# Lecture notes: a mostly greasy groove with a charged rim

## The surface to be covered

How does a small protein hold on to a surface that is oily in the middle and charged at the edges? The target here is an O-methyltransferase from Lactobacillaceae, possibly a single domain of it, and the binder is a minibinder of 63 residues. Every structure and every verdict on binding below is a computed prediction from a modelled interface; nothing has been measured.

The target chain reads: MAINPPYFADQPTSEKNPNPYLAIARHEIKVNLAQIIEMSSALLKRGGKLAMIHRPERLIEIFAEMEKNHLVPKRVQLVYPKADKEANMVLVEAIRDGNPGGTRFLPPLTVYQANGEYTKEVHTIIYGE

The starting binder, our first parent sequence, reads: QRLEDLRFPRDENGDPILALLVQPNGEATYVFLDAKGRLSSRRISKRERAAILKRFFDENFPQ

Structure prediction before any mutation:
């Protein structure tokens, strides 16, 4: 077992990252899609649900990894910045040990109205009803 | 597979949130990547969830 010296543990706890972009980059270590899905499946009981969001171009890989890990995709929803833009995210919900098949592609989720305000659907997702 | 292109939602500590798990009994936890590079899960308060989702939508979807 290799123990890294606590180089960040010696930092003052009140020191803040002056750039949020740098903080985000620090958390981009190599976690791949297979690891996320494998761990999620291991944490779920039979009949439990995984919901994840990713880029749409990864959808086939997401389904392949879910199949390897006893997860059956049931609902897929594309997410659009605005109604007339290309989808830039996809939501996938899967069931641990679900019955095979039956994947549904739901109506699109659009984040912003033309005026830049959230759509009603996204406002409800964030704040609830 | 380039996870660095995806701007995951982040909790109040800046840790990316990679998935939501809902157990059959209804208990919900989020899977996230902690500062040590480990996948872990925890519950998130309603207030924290709202802030996380707002930031996620604002950062990943141009107006």
């Amino acid at each position: 077992m290799a123990i890294n010296p606590p180089y960040f543990a010696d930092q003052p706890t009140s020191e803040k990252n002056p750039n949020p972009y740098l903080a985000i980059a620090r958390h981009e270590i190599k976690v791949n899609l297979a690891q996320i899905i494998e761990m999620s499946s291991a944490l779920l009981k039979r009949g439990g649900k995984l919901a994840m969001i990713h880029r749409p171009e990864r959808l086939i890989e997401i389904f392949a990894e879910m199949e390897k890990n006893h997860l059956v995709p049931k609902r897929v929803q594309l997410v659009y910045p605005k109604a007339d833009k290309e989808a830039n995210m996809v939501l996938v919900e899967a069931i641990r040990d679900g019955n095979p098949g039956g994947t549904r592609f739901l109506p699109p989720l659009t984040v912003y109205q033309a005026n830049g305000e959230y759509t009603k659907e996204v406002h409800t997702i964030i704040y609830g009803e | 597979q380039r996870l660095e292109d995806l701007r995951f939602p982040r909790d109040e500590n800046g840790d990316p949130i990679l998935a939501l798990l809902v157990q059959p009994n209804g208990e919900a936890t989020y899977v996230f990547l902690d500062a040590k590079g480990r996948l872990s899960s925890r519950r998130i308060s309603k207030r924290e969830r709202a802030a996380i989702l707002k930031r996620f939508f604002d950062e990943n979807f141009p107006q």

The target offers three kinds of chemistry. Its I36, M39, L43 and L44 form a greasy helical patch, and its I125, I126, M89 and V111 form another. Between them runs a strand, K49 to A51, whose backbone can pair with a strand of the binder. Around the rim sit polar and charged groups: K45, H54, R55, R58, Y112 and Y118. A binder must bury oily side chains, satisfy the strand's backbone, and put suitable polar groups at the rim. In the starting model, the binder's first strand pairs with the target strand, its helix lies on the second greasy patch, and its two ends reach the rim.

## The tail, the helix and the entry loop

Problem: The binder's F61 sits in the tail after the helix, against the target's V79, Y80, P81, N88, M89 and V111. F61Y adds a hydroxyl to that ring. Is this design predicted to be a worse binder than the parent sequence?

Solution: No, it is predicted to bind about the same, so the parent sequence stands. Y61 keeps most of the packing and gains hydrogen bonds, one to the target's N88 and one from its own backbone to Y112. But the binder's F57 and D58 both lose their bonds to Y112, which may cancel the gain.

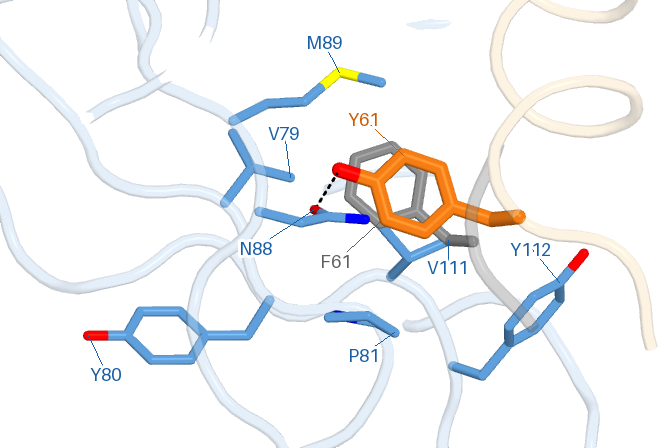
Close-up of F61Y with the target's V79, Y80, P81, N88, M89, V111 and Y112; the old side chain is gray, the new one orange and the target's residues blue. Throughout, dashed lines are the polar contacts of just the one model drawn; the text counts only contacts that most of the models share.

Problem: The binder's A50, on the helix, packs on the target's I126 and Y127. A50V makes this small side chain bulkier. Does the change disrupt the predicted association with the target?

Solution: No, predicted association is unaffected, and the change is not kept. V50 touches only Y127, and nearby the binder's R49 loses its bond to the backbone of I125. The added bulk wins no extra contact, which may be why it brings no benefit.

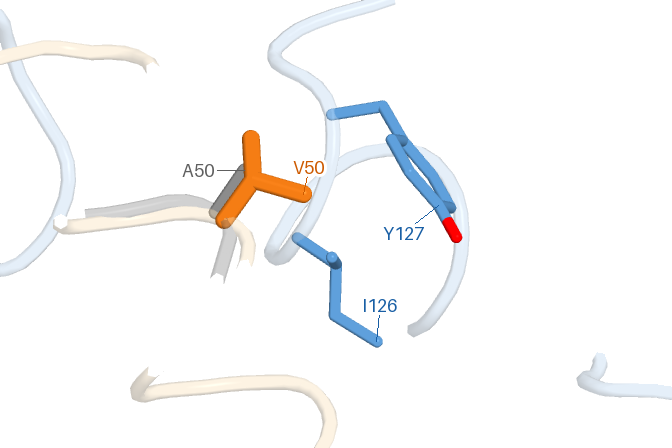
Close-up of A50V, the old binder laid onto the new pose, with the target's I126 and Y127.

Problem: The binder's L6, in the loop before the first strand, packs on the target's H54, R55 and M89. L6M swaps a branched side chain for a longer, more flexible one. Can you tell me, is this variant predicted to be better, worse or the same?

Solution: Better, according to the prediction, and M6 joins the parent sequence. Yet in this model M6 packs only on H54, and the whole pose moves a little. The contact list doesn't explain the gain; methionine's flexibility is at most a plausible guess.

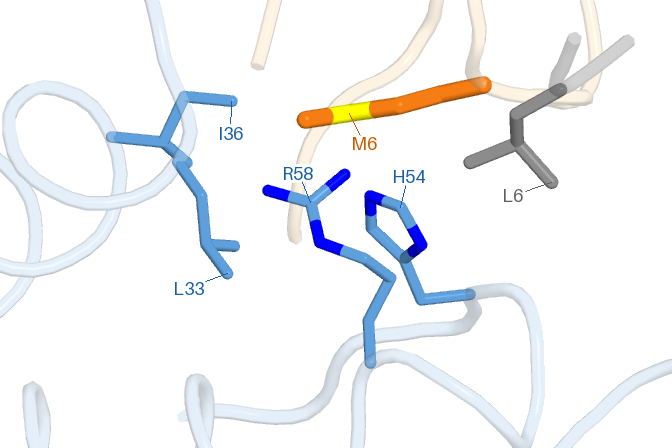
Close-up of L6M, the old binder laid onto the new pose, with the target's L33, I36, H54 and R58.

## The pairing strand and its corner

Problem: Three changes arrive together on the first strand and the turn after it: L20F, Q23D and P24E. The binder's L20 pairs backbone to backbone with the target's A51. The side chain of Q23 hydrogen-bonds to the backbone of L43 and K45 and packs on L44, while P24 rests on K45, G47 and G48. How does predicted binding shift, if at all?

Solution: It shifts downward in the prediction, and all three changes are dropped. F20 keeps the strand pairing, but D23 only grazes G48, and E24 keeps K45 alone. Aspartate is shorter than glutamine and charged, so the lost bonds at position 23 may contribute, though the trio can't be untangled.

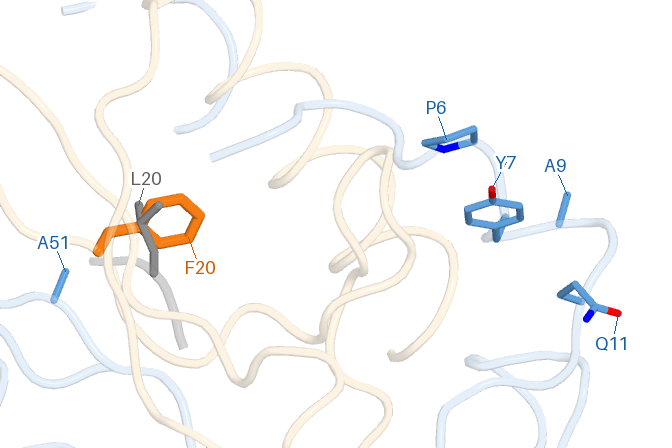
Close-up of L20F with the target's P6, Y7, A9, Q11 and A51.

Problem: The binder's R49, on the helix, uses its side chain to hydrogen-bond to the backbone of the target's F8 and I125. R49K keeps the positive charge on a different head group. Is the design predicted to bind worse than the parent sequence?

Solution: No, it is predicted to bind about the same, and R49 stays. K49 makes no lasting contact with the target at all. The inference is that arginine's bonds here add little to the predicted binding.

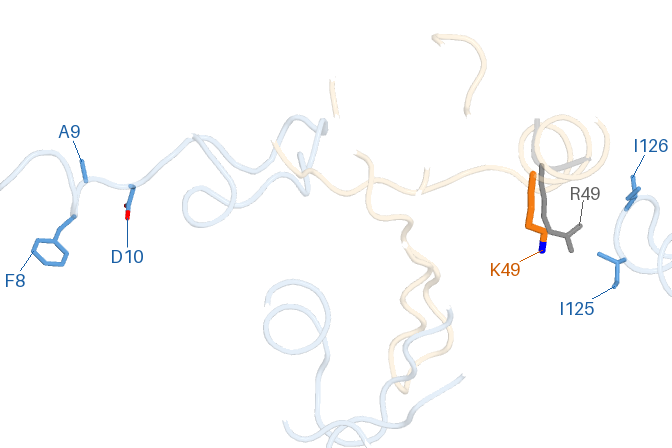
Close-up of R49K with the target's F8, A9, D10, I125 and I126.

Problem: Now F61Y returns, on the parent that carries M6, together with Q23K. The binder's Q23 still bonds to the backbone of L43 and K45, and F61 still packs on V79, Y80, P81, N88, M89, V111 and Y112. Do the two changes disrupt the predicted association?

Solution: No, predicted association is promoted, and both K23 and Y61 are carried forward. K23 gives up its old bonds and merely brushes the target's N19. Y61 bonds to N88, and its backbone bonds to Y112. The binder's M6 also reaches I53, R55 and M89, and this wider greasy contact may help. F61Y alone made no difference on the earlier parent, so neither change can claim the credit.

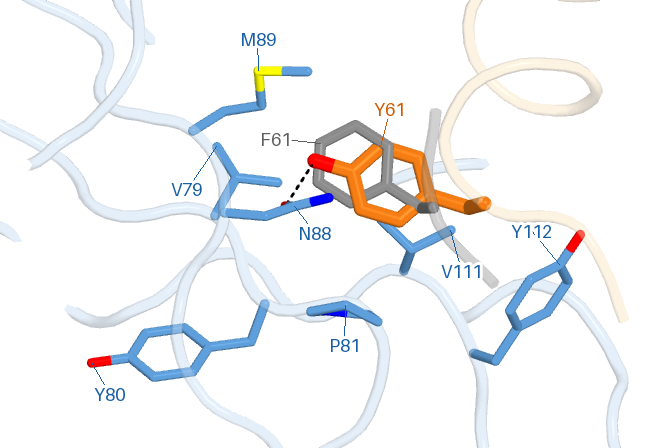
Close-up of F61Y with the target's V79, Y80, P81, N88, M89, V111 and Y112.

## Loop, strand, helix and tail in combination

Problem: Take M6I, V22R and Y61F together. The binder's M6 packs on the target's I53, H54, R55 and M89; V22 pairs its backbone with K49; and Y61 packs on P81, N88, V111 and Y112 while holding its two hydrogen bonds. Is this variant predicted to be better, worse or the same?

Solution: Worse, and by a wide margin in the prediction, so the parent sequence is unchanged. I6 keeps most of its neighbors, and R22 keeps the backbone pairing. F61 packs broadly but loses both hydrogen bonds. One possible cause is charge: R22 places a second positive group by the target's K49. The trio doesn't isolate it.

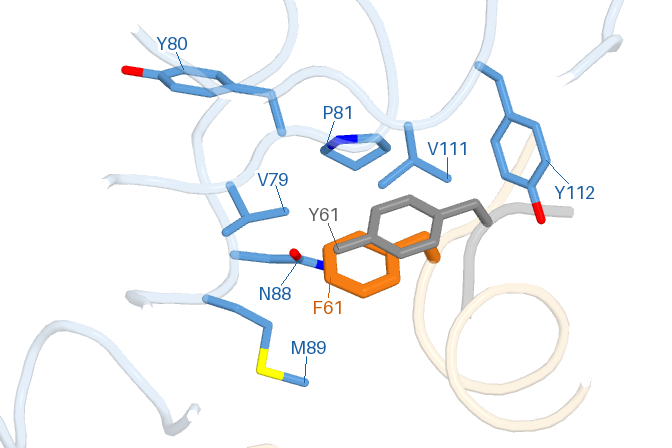
Close-up of Y61F with the target's V79, Y80, P81, N88, M89, V111 and Y112.

Problem: Next come F8L, L18I and Q63R. The binder's F8 packs on the target's I53 and L18 on I36, while Q63, the last residue, touches Y112 and G116 and bonds through its side chain to the backbone of G116. How does predicted binding shift, if at all?

Solution: It doesn't shift noticeably in the prediction, and none of the three is adopted. L8 only skims I53, I18 still packs on I36, and R63 keeps its bond to G116. Each change preserves the greasy or polar character of its position, which may be why so little happens.

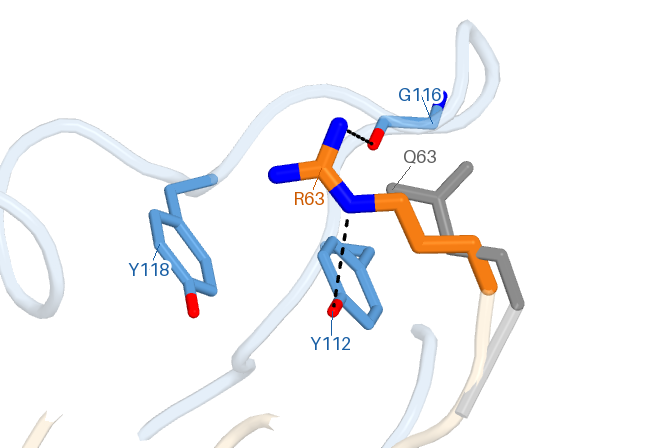
Close-up of Q63R with the target's Y112, G116 and Y118.

Problem: Consider L18F, V22Y and F57Y, three changes toward aromatic or more polar aromatic side chains. The binder's L18 packs on the target's I36, V22 pairs with the backbone of K49, and F57 is buried against F8, V111, Y118, V122 and I126. Is the design predicted to be a worse binder than the parent sequence?

Solution: Yes, it is predicted to bind worse, and the parent sequence stands. F18 adds V31, and Y22 adds packing on K49, but Y57 keeps only V122 and I126, plus a backbone bond to Y118. A hydroxyl suits greasy surroundings poorly, so F57Y is a reasonable suspect, not a proven one.

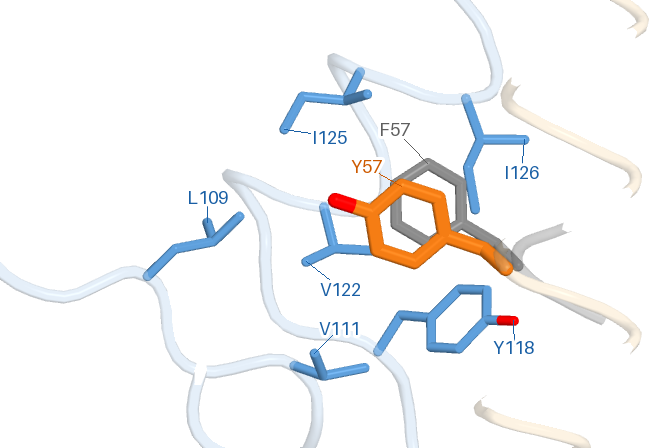
Close-up of F57Y, the old binder laid onto the new pose, with the target's L109, V111, Y118, V122, I125 and I126.

Problem: R43E and A50F come as a pair. The binder's R43, on the third strand, bonds through its side chain to the backbone of the target's N17; A50, on the helix, just grazes I126. Does the pair disrupt the predicted association?

Solution: Yes, predicted association is strongly disrupted, and neither change is kept. E43 finds no partner, while F50 packs on I126 and G128. Elsewhere, the binder's P9, I17 and L20 all lose their contacts with the target's Y7. A large ring at a small position may push the binder out of place, but the pair leaves the blame shared.

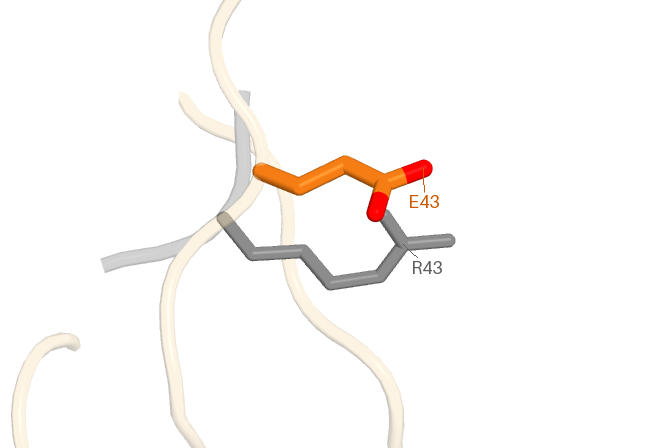
Close-up of R43E, the old binder laid onto the new pose, with no target residue close enough to be drawn.

Problem: I17Y and F56M change the loop before the first strand and the helix. The backbone of the binder's I17 bonds to the target's Y7, and the ring of F56 packs on F8, I53 and M89. Is this variant predicted to be better, worse or the same?

Solution: Far worse, by prediction, so both original residues remain. The model gives no trustworthy placement for this variant, so there are no new contacts to read and no contact-based reason to offer.

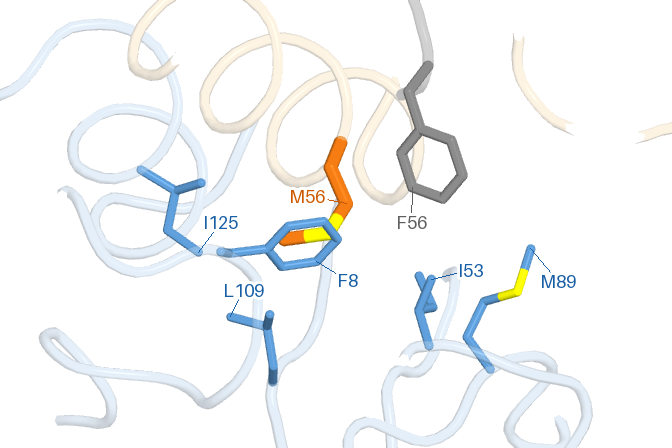
Close-up of F56M, the variant laid onto the earlier design's pose, with the target's F8, I53, M89, L109 and I125.

## The acidic loop, the helix and the outer strands

Problem: D5N and L21V touch the rim and the greasy center at once. The binder's D5 forms a salt bridge with the target's R58, and its backbone bonds to R55. L21, on the first strand, packs on S40, L43, L44 and L50. How does predicted binding shift, if at all?

Solution: It shifts downward in the prediction, and D5 and L21 both stay. N5 makes no lasting contact, and V21 reaches only S40 and L44. Asparagine has no charge to offer R58, and valine is smaller than leucine; either loss could matter.

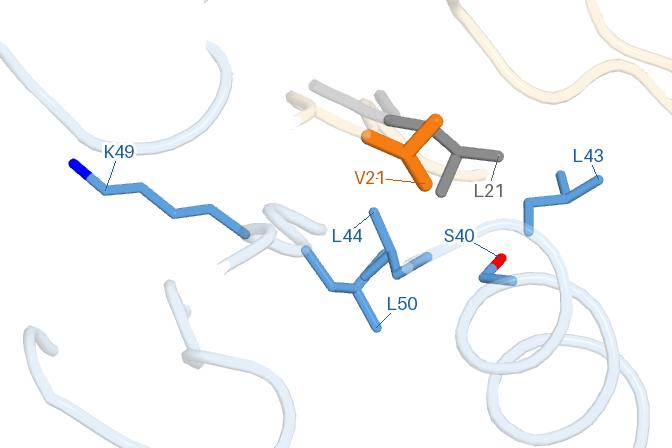
Close-up of L21V with the target's S40, L43, L44, K49 and L50.

Problem: R7D and L53M come next. The binder's R7, in the first loop, lies close to the target's R55 without really engaging it, and L53, on the helix, packs on F8 and I125. Is the design predicted to be a worse binder than the parent sequence?

Solution: Yes, it is predicted to bind far worse, and the parent sequence is kept. Surprisingly, D7 forms a salt bridge with R55, and M53 still packs on F8 and I125. The contacts don't account for the size of the drop.

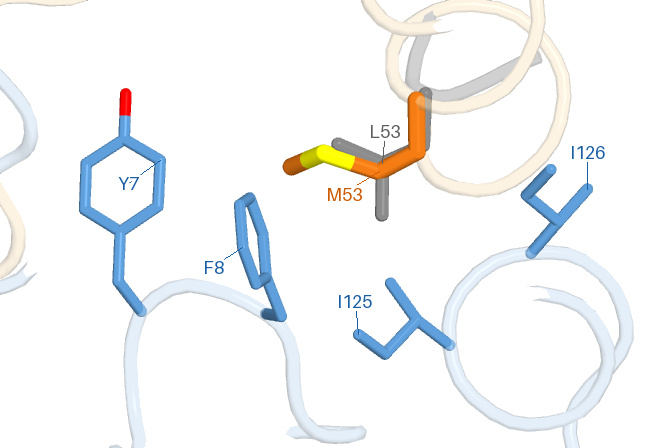
Close-up of L53M with the target's Y7, F8, I125 and I126.

Problem: E27K, A28V and G37F move to the second and third strands. The binder's E27 has no lasting partner, A28 packs on the target's Q11, and G37 pairs backbone to backbone with I29. Do these changes disrupt the predicted association?

Solution: Yes, predicted association is heavily disrupted, and all three are dropped. K27 just reaches T13, and V28 keeps Q11. F37 packs on R26 but loses the pairing with I29. Bulk where glycine had no side chain may be the trouble, though three changes came at once.

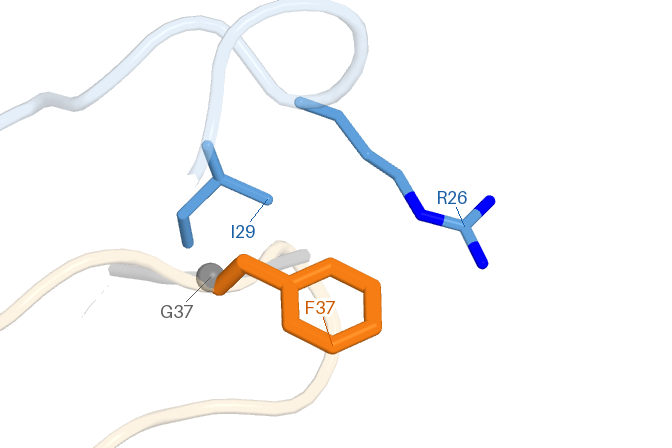
Close-up of G37F with the target's R26 and I29.

## The strand center, the helix end and the first loop

Problem: L20W, K23Q and D58K are made together, and K23Q restores the starting residue. The binder's L20 packs on the target's Y7, Q11 and A51 and pairs with A51; K23 only brushes N19; and D58, near the helix end, bonds to Y118. Is this variant predicted to be better, worse or the same?

Solution: Better, by prediction, and W20, Q23 and K58 all enter the parent sequence. W20 keeps the pairing and packs on A51, Q23 regains its side-chain bonds to the backbone of L43 and K45, and K58 lies along I126. The recovered bonds at Q23 are a likely help, but the three can't be separated.

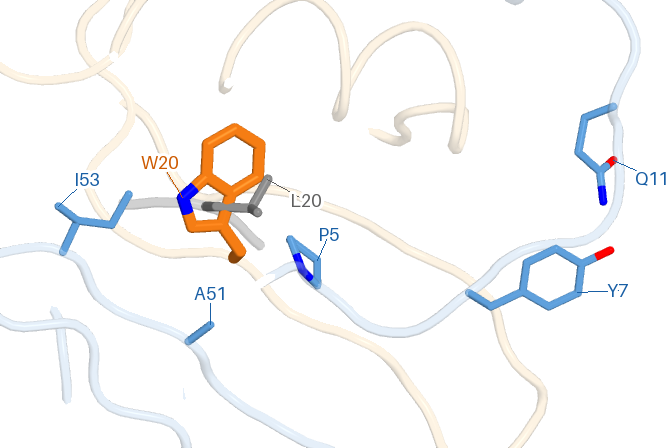
Close-up of L20W with the target's P5, Y7, Q11, A51 and I53.

Problem: The binder's R7 now has no lasting contact with the target. R7M trades its charge for a neutral, greasy side chain. How does predicted binding shift, if at all?

Solution: It doesn't shift appreciably in the prediction, so R7 stays. M7 finds no partner either, which fits a position that faces little of the target.

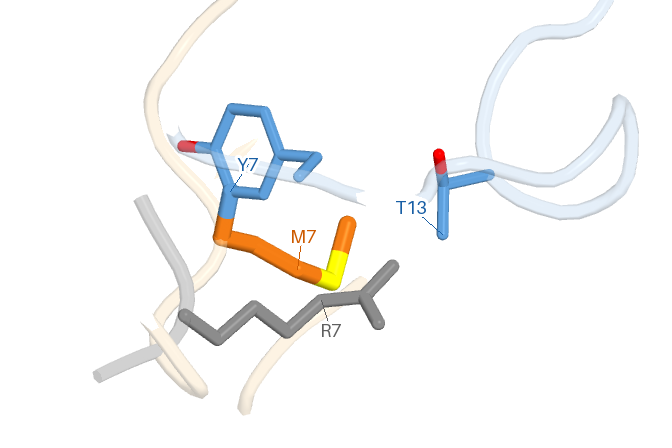
Close-up of R7M with the target's Y7 and T13.

Problem: R7M is tried again, now with F8M beside it. The binder's R7 is still without a partner, and F8 only skims the target's I53 and H54. Is the design predicted to be a worse binder than the parent sequence?

Solution: No, it is predicted to bind about the same, and neither change is kept. M7 and M8 both lack lasting contacts, and since F8 had so little to lose, the flat result is unsurprising.

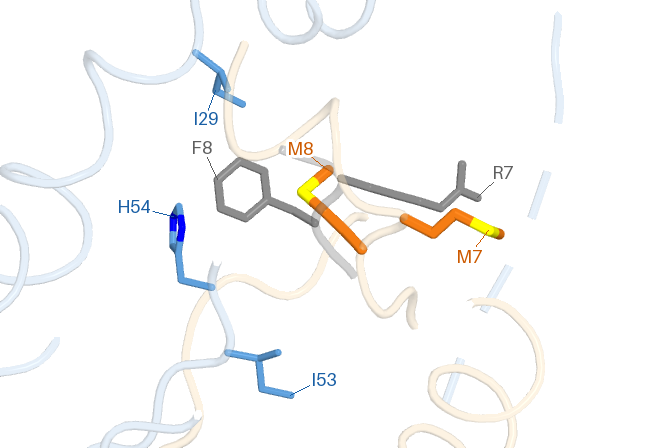
Close-up of F8M and R7M with the target's I29, I53 and H54.

Problem: The binder's E4, also in the first loop, has no lasting contact. E4D shortens the side chain and keeps its negative charge. Does the change disrupt the predicted association?

Solution: No, predicted association is unaffected, and E4 remains. D4 makes no lasting contact either; with the charge the same and no partner lost, little is expected to change.

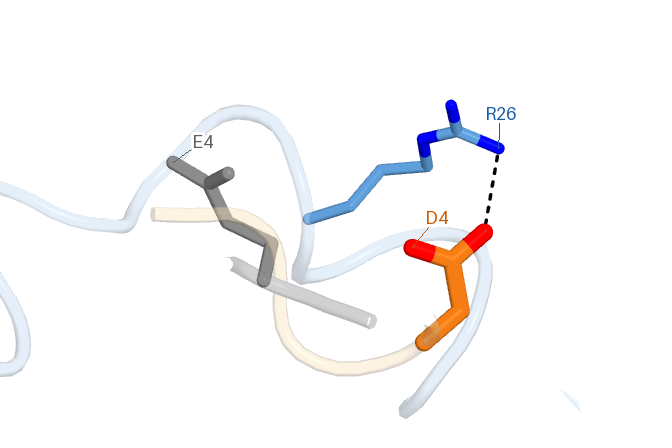
Close-up of E4D, the old binder laid onto the new pose, with the target's R26.

## What this target wants from a binder

The best design is therefore the parent sequence with W20, Q23 and K58 in place. It differs from the start by L6M, L20W, D58K and F61Y, and is predicted to bind far better. It reads: QRLEDMRFPRDENGDPILAWLVQPNGEATYVFLDAKGRLSSRRISKRERAAILKRFFKENYPQ

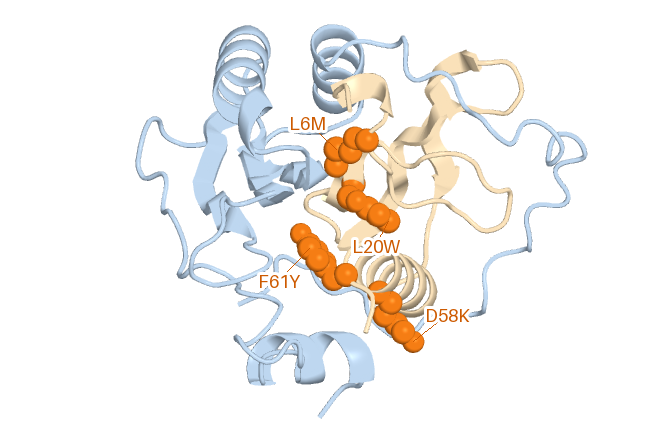
The whole final complex, target pale blue and binder pale orange, with the side chains that differ from the start as orange spheres.

What do the predictions favor? On the first strand, they favor backbone pairing with the target's K49 and A51, and leucine at 21 over the greasy helical patch. Position 18 accepts leucine or isoleucine. Arginine and tyrosine at 22 appear only in losing combinations. Position 20 accepts tryptophan in a winning trio, while phenylalanine sits in a losing one. At 23, glutamine offers the clearest contacts; lysine also features in a gain, but aspartate only in a loss.

In the loop, methionine at 6 is the one gain seen in isolation, and D5 is worth keeping opposite R58. On the helix, keep greasy side chains at 53, 56 and 57, with phenylalanine at the last two; their replacements all fell in losing combinations. Position 50 tolerates alanine or valine, but phenylalanine there is a risk. Lysine at 58 comes with a gain it can't claim alone. At 61, an aromatic ring is the constant, and tyrosine adds a bond to N88, though its benefit depends on company.

What should a designer avoid? The predictions warn, with shared blame, against bulk at G37, added positive charge beside K49, and acid at position 7. Small changes at 4, 8, 49 and 63 seem to matter little, so effort is better spent on the greasy core and the pairing strand.